Nanobody side chains against a Bacillaceae general stress protein

A lysine sits on a short loop between two strands of this target, a general stress protein from Bacillaceae. Beside it lie an aspartate and a hydrophobic patch, with an acidic loop and the chain's C-terminal end nearby. The binder was a nanobody of 118 residues. All structures and outcomes here came from computation, and nothing was measured.

Target sequence: MKMESINELTSQEDWQNVWKRSMDSPILVYKHSTSCLISARAFKQLKTFQKSGEDEIDCYMVKVIENRRVSNEIAKDTNISHKSPQILLIDKQQVVWNTSHWKITEKRIRKEVR

Starting nanobody: QVQLVETGGGLVQPGGSLKLSCAASGSVSSLVYMGWYRQAPGKQRELVATMYGDEPRGSEDSVKGRFTISRDNAKNTVYLQMNSLKPEDTAVYYCNARKSFSRSGDYWGQGTQVTVSS

Modelled complex:
Amino acid sequence: MKMESINELTSQEDWQNVWKRSMDSPILVYKHSTSCLISARAFKQLKTFQKSGEDEIDCYMVKVIENRRVSNEIAKDTNISHKSPQILLIDKQQVVWNTSHWKITEKRIRKEVR
Amino acid sequence: QVQLVETGGGLVQPGGSLKLSCAASGSVSSLVYMGWYRQAPGKQRELVATMYGDEPRGSEDSVKGRFTISRDNAKNTVYLQMNSLKPEDTAVYYCNARKSFSRSGDYWGQGTQVTVSS
Repeated sequence: MKMESINELTSQEDWQNVWKRSMDSPILVYKHSTSCLISARAFKQLKTFQKSGEDEIDCYMVKVIENRRVSNEIAKDTNISHKSPQILLIDKQQVVWNTSHWKITEKRIRKEVR
Repeated sequence: QVQLVETGGGLVQPGGSLKLSCAASGSVSSLVYMGWYRQAPGKQRELVATMYGDEPRGSEDSVKGRFTISRDNAKNTVYLQMNSLKPEDTAVYYCNARKSFSRSGDYWGQGTQVTVSS
């Protein structure tokens, strides 16, 4: 079974390491709200995108309520206003695309990464 | 493969101007962006400006300040016009292009030296 996992960011150090690694390769960062039906749909879309494995990009997530400090630091470092759910495509510490809510779909993610 | 060739670097006095060029060749039909980074001795490489389609992005100097990025799509070339140059702008300026945001889609030029001194 070929399975790519979505690594969860649970500390500010986790985020800083990933932010630095974006200088070497692009990353997807997903902000998730566990109490939101829109987030449940969005997360399924991200998992479906990741499951294909064809687009070789590292994916990370943060639970915005449980790890609010991490979520706030992401907004600060990227200068992208917080939304939930939200997905950010980051290359070399620059957000090259982001979207939120109902616009988070496997199709849009794949289009932006390819 | 994509090849990137920078030109236009050199020595200039403070307050002067330079225009850098970066020409892309090879498999260029699918480039997502082209742009400029710089690296001064002992410092990390940093963003100067990129052109995402027709949207310029970059440092404060490149968006509201002294530097302007432009693009000639017919020539697959991006330019960096640098005005009011200061000694702290001294660095190697690197062209960067990306075909996709997969791990293997990134290309860099050899760099061109810009030196600002009296």

Numbering runs sequentially along each chain, without an antibody scheme. In the starting model, the binder's CDR3 laid Phe101 on the target's Pro26, Leu89, Asp91, Val96 and Val113, while binder Arg98 and Asp106 paired with target Asp91 and Lys92. Every swap was in the nanobody and was made on the current lead, the best design up to that point.

Step 1. The CDR3 combination p.Asn96Asp, p.Ser100Gly and p.Arg103Pro was likely an improvement, and became the current lead. Asn96 had only grazed the target's Lys92, whereas the negatively charged Asp96 formed a salt bridge with it. Gly100 largely let go of target Arg114, and Pro103 stayed against Glu56 but gave up a backbone hydrogen bond there and a salt bridge to Asp58. Binder Tyr37 and Thr50 gained hydrogen bonds to target Lys92 and Gln94, while Tyr33 lost one to Asp91. The new charge pair was a plausible cause, though no swap was tested alone.

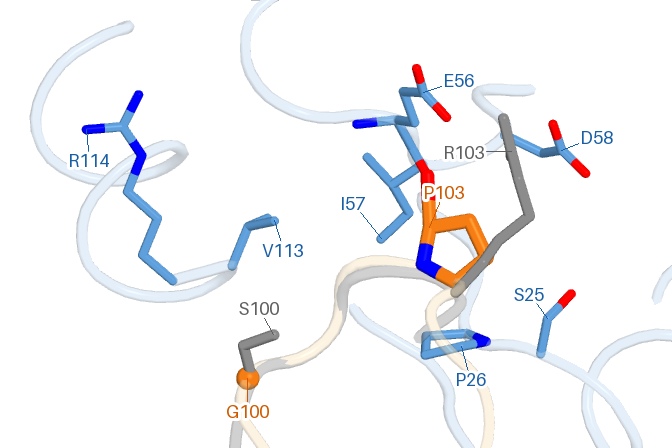
p.Arg103Pro and p.Ser100Gly near target Glu56, Asp58 and Arg114, with old side chains gray, new ones orange and target residues blue. Here and below, any dashes link polar atoms that lie close in one sampled model; the text follows the consensus of the predictions, so the two can differ.

Step 2. Together, p.Tyr52Arg in CDR2 and p.Gly100Asn and p.Phe101Gln in CDR3 seemed to hurt badly, leaving no reliable model of the complex. Tyr52 had hydrogen-bonded to the target's Asp91 and rested on Val96, and Phe101 had covered the hydrophobic patch. Trading both rings for flexible polar side chains probably cost more than the change at the lightly engaged Gly100.

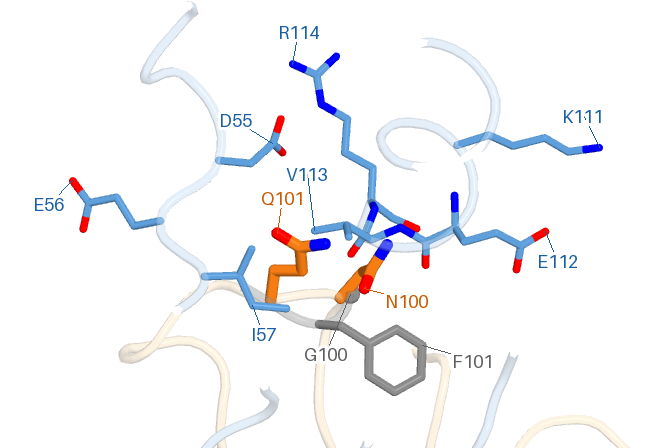
p.Phe101Gln and p.Gly100Asn overlaid on the earlier pose, near target Val113 and Arg114.

Step 3. The p.Ser102Arg variant was predicted to associate about as readily as the current lead, and was not kept. Ser102 had only brushed the target's Asp55, Glu56 and Val113, while arginine reached Asp55 to form a salt bridge. Exposed charge pairs compete with water, which may explain the lack of gain.

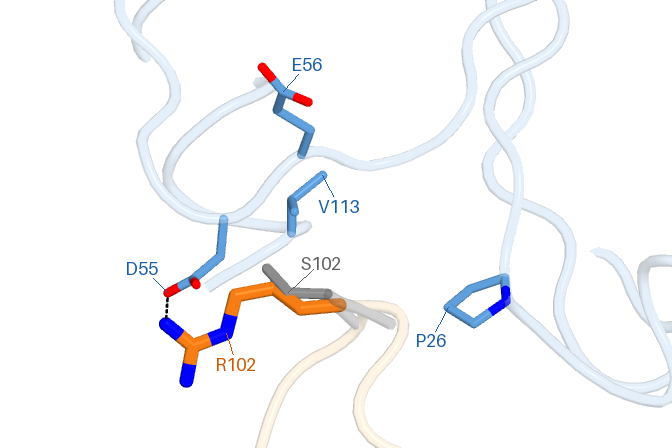
p.Ser102Arg beside target Asp55, Glu56 and Val113.

Step 4. Following p.Tyr33Gly, p.Tyr52Arg and p.Asp96Ser, the nanobody was expected to bind far more weakly, and it had no dependable pose. Tyr33 in CDR1 had lain against the target's Lys92, and Asp96 had balanced that lysine's charge. Glycine and serine could hardly fill those roles, and the Tyr52 ring beside target Asp91 was gone too.

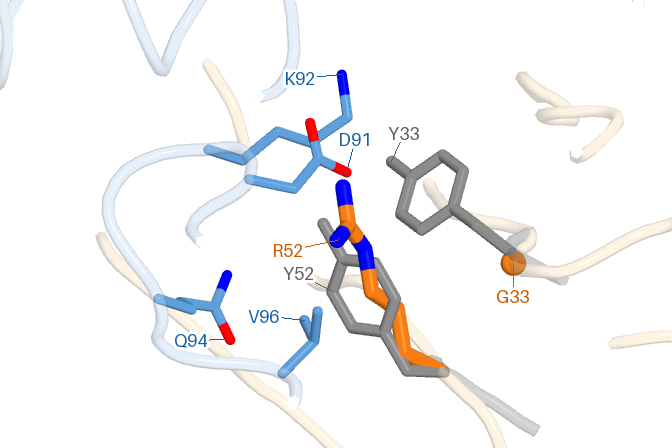
p.Tyr52Arg and p.Tyr33Gly overlaid on the earlier pose, near target Asp91, Lys92 and Val96.

Step 5. Introducing p.Arg57Phe, p.Phe101Leu and p.Pro103Ala sharply lowered the predicted affinity. In CDR2, Phe57 leaned on the target's Gln94 but lacked the arginine's hydrogen bond to the Val95 backbone. Leu101 still reached target Pro26, Leu89 and Val113 but no longer Asp91 or Val96, and Ala103 scarcely met Glu56. Leucine may have been too small for the patch, although all three positions lost contacts.

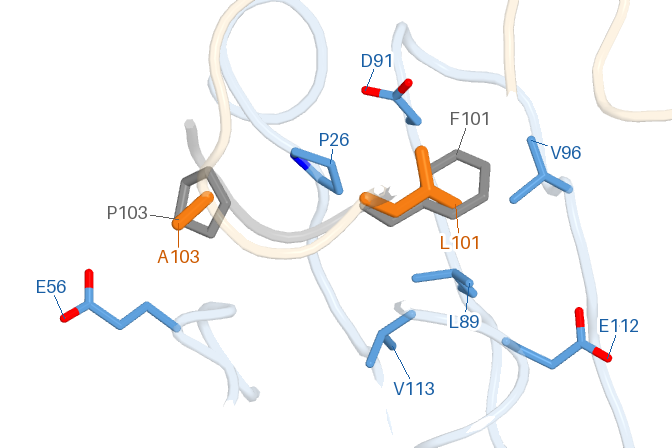
p.Phe101Leu and p.Pro103Ala among target Pro26, Glu56, Leu89, Val96 and Val113.

Step 6. The set p.Arg98Met, p.Pro103Phe and p.Asp106Glu was likely a major setback, with no convincing placement on the target. Methionine could not reproduce the salt bridge from Arg98 to target Asp91. Glutamate kept the charge that had paired Asp106 with target Lys92 but lengthened its reach, and phenylalanine replaced a loop-stiffening proline beside target Glu56. Any of these could have contributed.

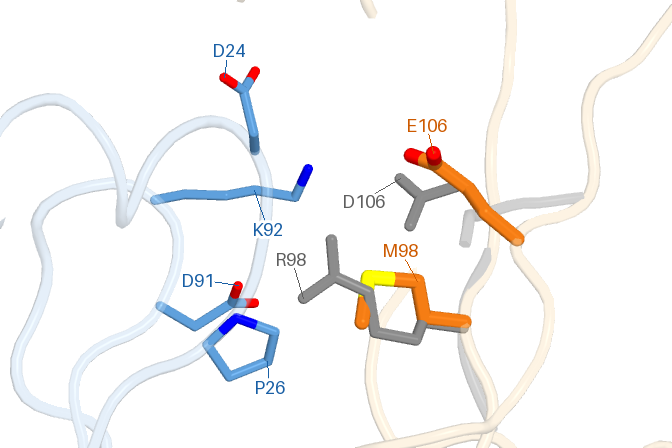
p.Arg98Met and p.Asp106Glu overlaid on the earlier pose, near target Asp91 and Lys92.

Step 7. The change combining p.Asp96Asn, p.Phe101Arg and p.Ser104Pro seemed to do serious harm, and no trustworthy complex emerged. Asn96 gave up the charge facing the target's Lys92, but the starting design had docked with that residue. Putting a charge where Phe101 had met the hydrophobic patch was a stronger suspect. Ser104 had no stable contact, though proline could have reshaped the loop.

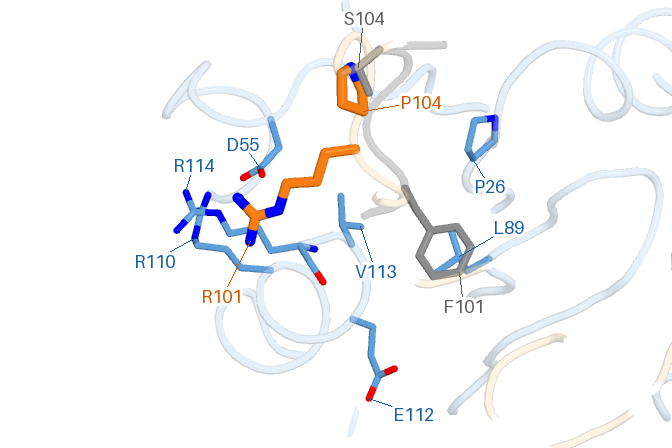
p.Phe101Arg and p.Ser104Pro overlaid on the earlier pose, near target Pro26, Leu89 and Val113.

Step 8. The variant carrying p.Tyr33Ser, p.Arg98Ile and p.Ser102Thr was predicted to associate far less readily than the current lead, and could not be placed with confidence. It lacked both the ring against the target's Lys92 and the positive charge paired with Asp91. Those losses probably outweighed the modest change at Ser102, which had made little contact.

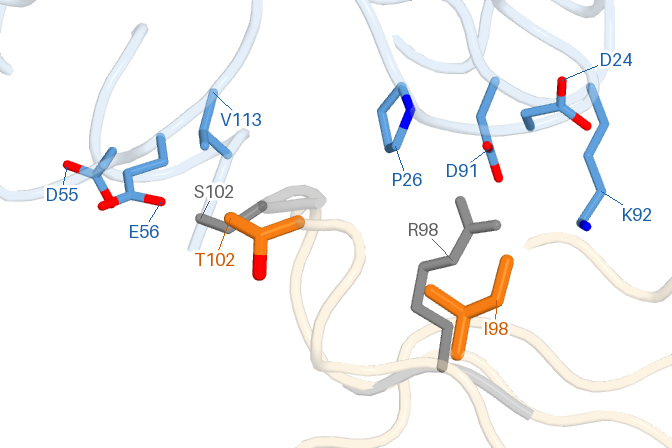
p.Arg98Ile and p.Ser102Thr overlaid on the earlier pose, near target Asp55, Asp91 and Lys92.

Step 9. After p.Gly100Ser alone, the nanobody was modelled as binding more strongly, and this became the current lead. Glycine had only skimmed the target's Val113 and Arg114, whereas the restored serine settled against Arg114 and may also have steadied CDR3. This suggested that the gain in step 1 had come from its other swaps.

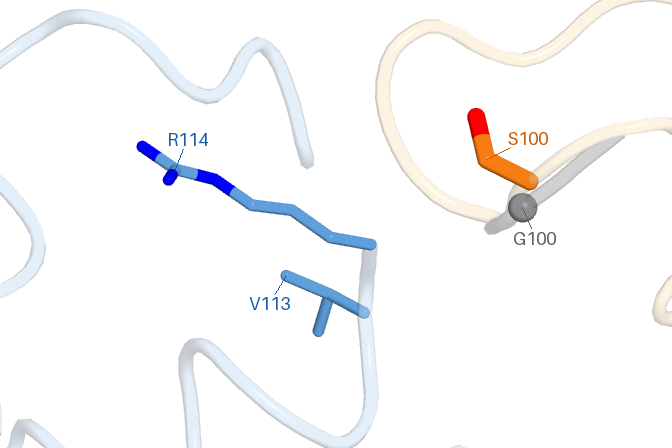
p.Gly100Ser next to target Val113 and Arg114.

Step 10. Adding p.Ser30Asp, p.Lys99Glu and p.Phe101Tyr greatly reduced the computed affinity and left the pose unresolved. Neither Ser30 in CDR1 nor Lys99 in CDR3 had held a steady contact, but both swaps made the binder more negative near a partly acidic site. Tyrosine also brought a hydroxyl, which is costly to bury, to the target's Leu89 and Val96 patch.

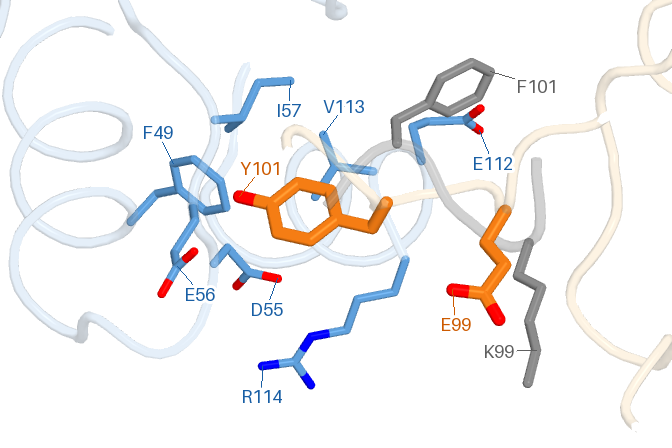
p.Phe101Tyr and p.Lys99Glu overlaid on the earlier pose, near target Ile57, Val113 and Arg114.

Step 11. On its own, p.Asp96Phe was likely a large setback, yielding no credible complex. It replaced the carboxylate paired with the target's Lys92 by a bulky, uncharged ring. Since the small, neutral asparagine had allowed docking at the start, crowding probably added to the loss of the salt bridge.

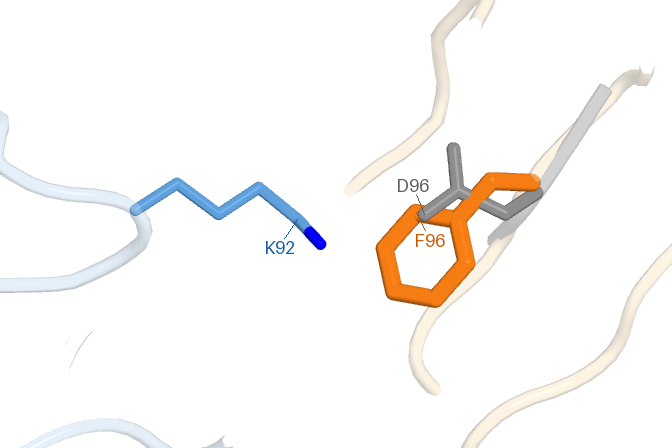
p.Asp96Phe overlaid on the earlier pose, beside target Lys92.

Step 12. The p.Ser102Arg change, now made with Ser100 present, seemed to do next to nothing for predicted binding and was set aside. In this lead, Ser102 had touched the target's Asp55, Ile57 and Val113 and hydrogen-bonded to the Glu56 and Val113 backbones. Arginine exchanged all that for a salt bridge to Asp55, and binder Phe101 lost its backbone bond to Val113. Gains and losses apparently cancelled.

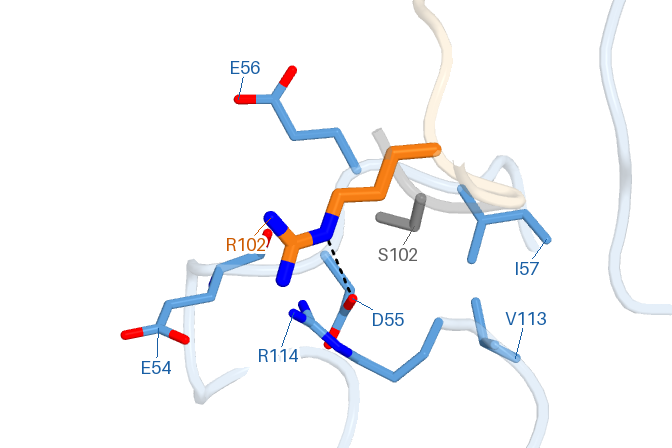
p.Ser102Arg beside target Asp55, Glu56, Ile57 and Val113.

Step 13. With p.Tyr33Glu, p.Gly58Tyr and p.Phe101Tyr, the nanobody was expected to associate much less readily than the current lead, and its position was uncertain. Glutamate might have attracted the target's Lys92, but it removed the ring that had lain there. Binder Gly58 in CDR2, only just touching target Gln94, became bulky, and the extra hydroxyl at 101 again came with other suspects.

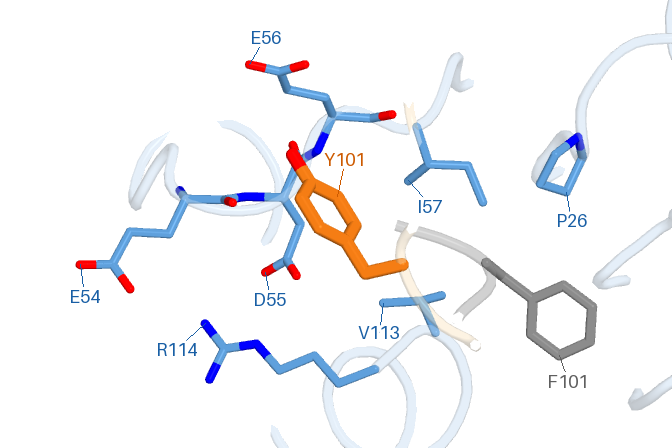
p.Phe101Tyr overlaid on the earlier pose, near target Pro26, Ile57 and Val113.

Step 14. Following p.Phe101Trp, p.Ser102Ile and p.Asp106Trp, predicted binding was far weaker. Trp101 kept all of the phenylalanine's contacts, but Ile102 lost the serine's hydrogen bonds, and Trp106 rested on the target's Pro26 instead of pairing with Lys92. Binder Asp96 lost its bridge to Lys92 as well, and Thr50 and Arg57 lost hydrogen bonds. Added hydrophobic bulk apparently did not repay the broken polar network.

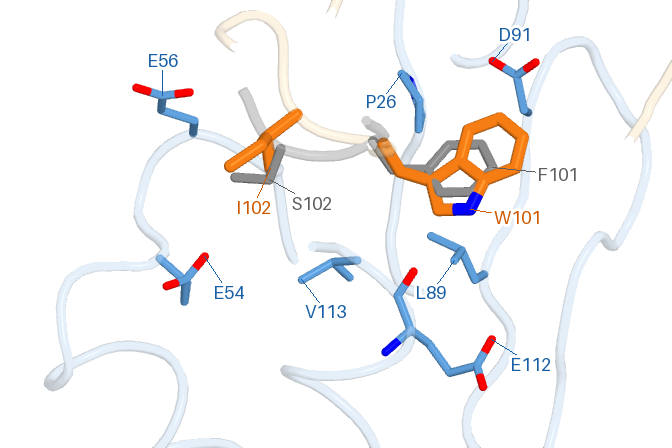
p.Phe101Trp and p.Ser102Ile among target Pro26, Glu56, Leu89 and Val113.

Step 15. Introducing p.Ser102Arg, p.Pro103Arg and p.Ser104Arg raised the predicted affinity, giving a new current lead. Arg103 made a salt bridge to the target's Asp55, where proline had lacked a steady contact. Arg104 made another to Asp58, where serine had rested on Pro26. Arg102 lay against target Phe49 and Val113 and bonded to the Val113 backbone, despite the nearby positive charge of Arg110. Binder Ser30, Val32 and Ser100 also made new contacts with target Arg114. Since Arg102 alone had twice been neutral, the gain probably needed one or both neighbours to match the acidic loop.

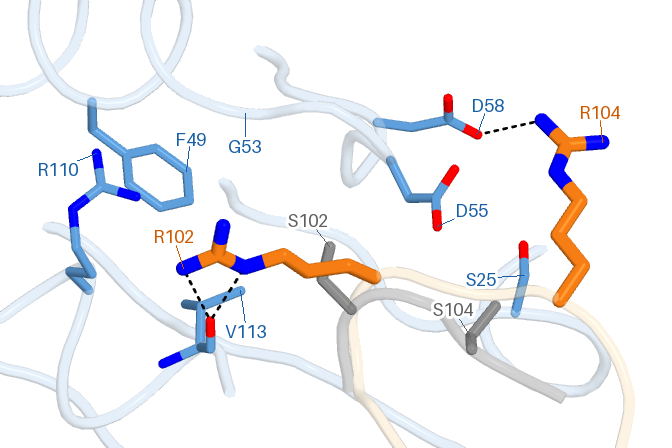
p.Ser102Arg and p.Ser104Arg near target Phe49, Asp55, Asp58 and Val113.

Step 16. The trio p.Arg98Ser, p.Arg102Tyr and p.Arg104Ser was likely a severe setback, with no well-defined pose. It removed the partners of the target's Asp91 and Asp58, along with the arginine lying on Phe49. Earlier leads had managed with Ser104, so suspicion fell more on the other two swaps, particularly as every variant without Arg98 had fared poorly.

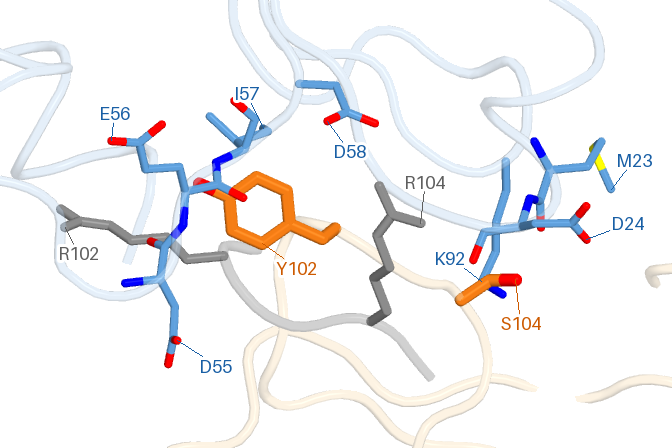
p.Arg102Tyr and p.Arg104Ser overlaid on the earlier pose, near target Asp55 and Asp58.

Step 17. The change comprising p.Ser100Lys, p.Arg102Leu and p.Arg103Thr seemed to hurt greatly, and the complex could not be reliably modelled. Ser100 had hydrogen-bonded to the backbone of the target's Arg114, where a long, positive lysine might have been repelled. Leucine replaced the arginine at target Phe49 and Val113, and threonine could not keep the salt bridge to Asp55.

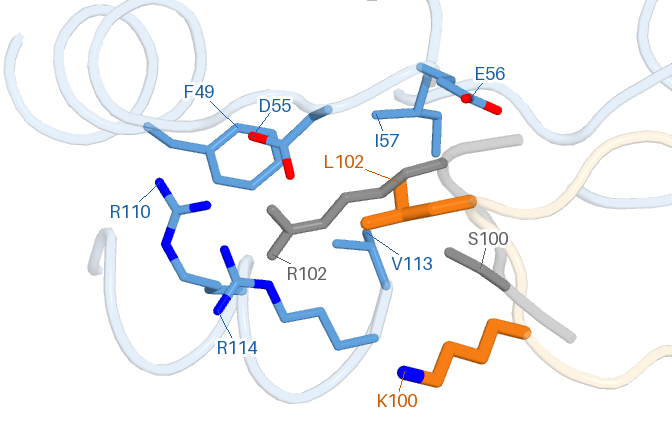
p.Arg102Leu and p.Ser100Lys near target Phe49, Val113 and Arg114.

Step 18. The p.Tyr52Trp variant was predicted to associate far less readily than the current lead and found no secure pose. Tyr52 had packed against the target's Asp91 and Val96 while hydrogen-bonding to Asp91. Tryptophan is aromatic too, but larger and without the hydroxyl, so this spot probably depended on tyrosine's particular shape and donor position.

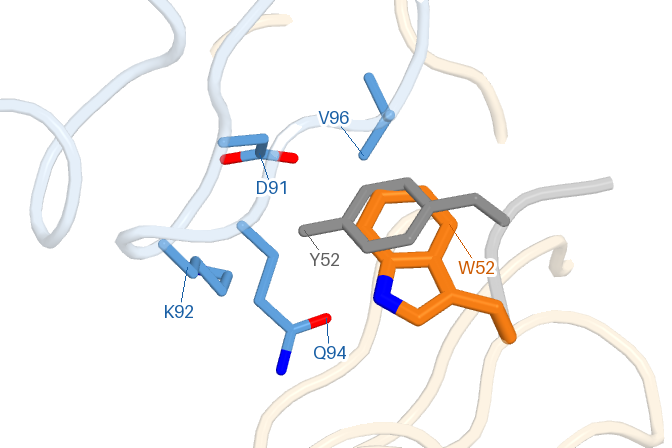
p.Tyr52Trp beside target Asp91, Gln94 and Val96.

Step 19. After p.Tyr33Thr alone, the nanobody was expected to bind much more weakly, again without a reliable pose. Threonine was presumably too short to cover the target's Lys92 as the ring had. That fitted the glycine, serine and glutamate variants, though only this step isolated the position.

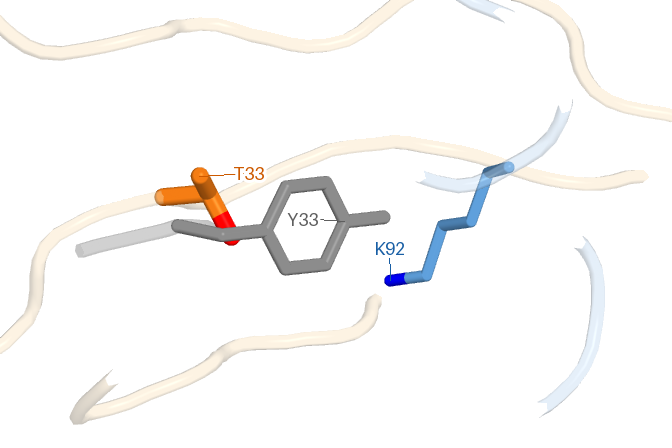
p.Tyr33Thr next to target Lys92.

The best design was the one from step 15, with a confidently modelled interface and far better predicted binding than the start. Its net swaps were p.Asn96Asp, p.Ser102Arg and p.Ser104Arg, since positions 100 and 103 had returned to their original residues.

Final nanobody: QVQLVETGGGLVQPGGSLKLSCAASGSVSSLVYMGWYRQAPGKQRELVATMYGDEPRGSEDSVKGRFTISRDNAKNTVYLQMNSLKPEDTAVYYCDARKSFRRRGDYWGQGTQVTVSS

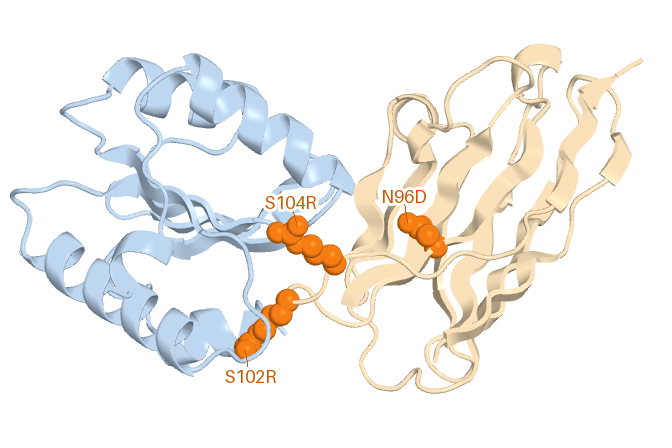
The final complex, with the target pale blue, the binder pale orange and side chains differing from the start as orange spheres.

For this target, the predictions favored surrounding its Lys92 with short acidic side chains at binder positions 96 and 106, plus Tyr33 and Tyr37. The target's Asp91 was best served by binder Arg98 and Tyr52. Phenylalanine at 101 suited the hydrophobic patch of target Pro26, Leu89, Val96 and Val113, although its replacements were never tested alone. Serine was preferred to glycine at 100, beside target Arg114, and arginines at 102 to 104 worked as a group along target Phe49, Asp55 and Asp58.

The predictions argued most directly against a bulky ring at binder position 96, a short side chain at 33 and tryptophan at 52. More tentatively, they advised against polar residues at 101 and against trading the salt bridges to the target's Asp91 and Lys92 for hydrophobic bulk.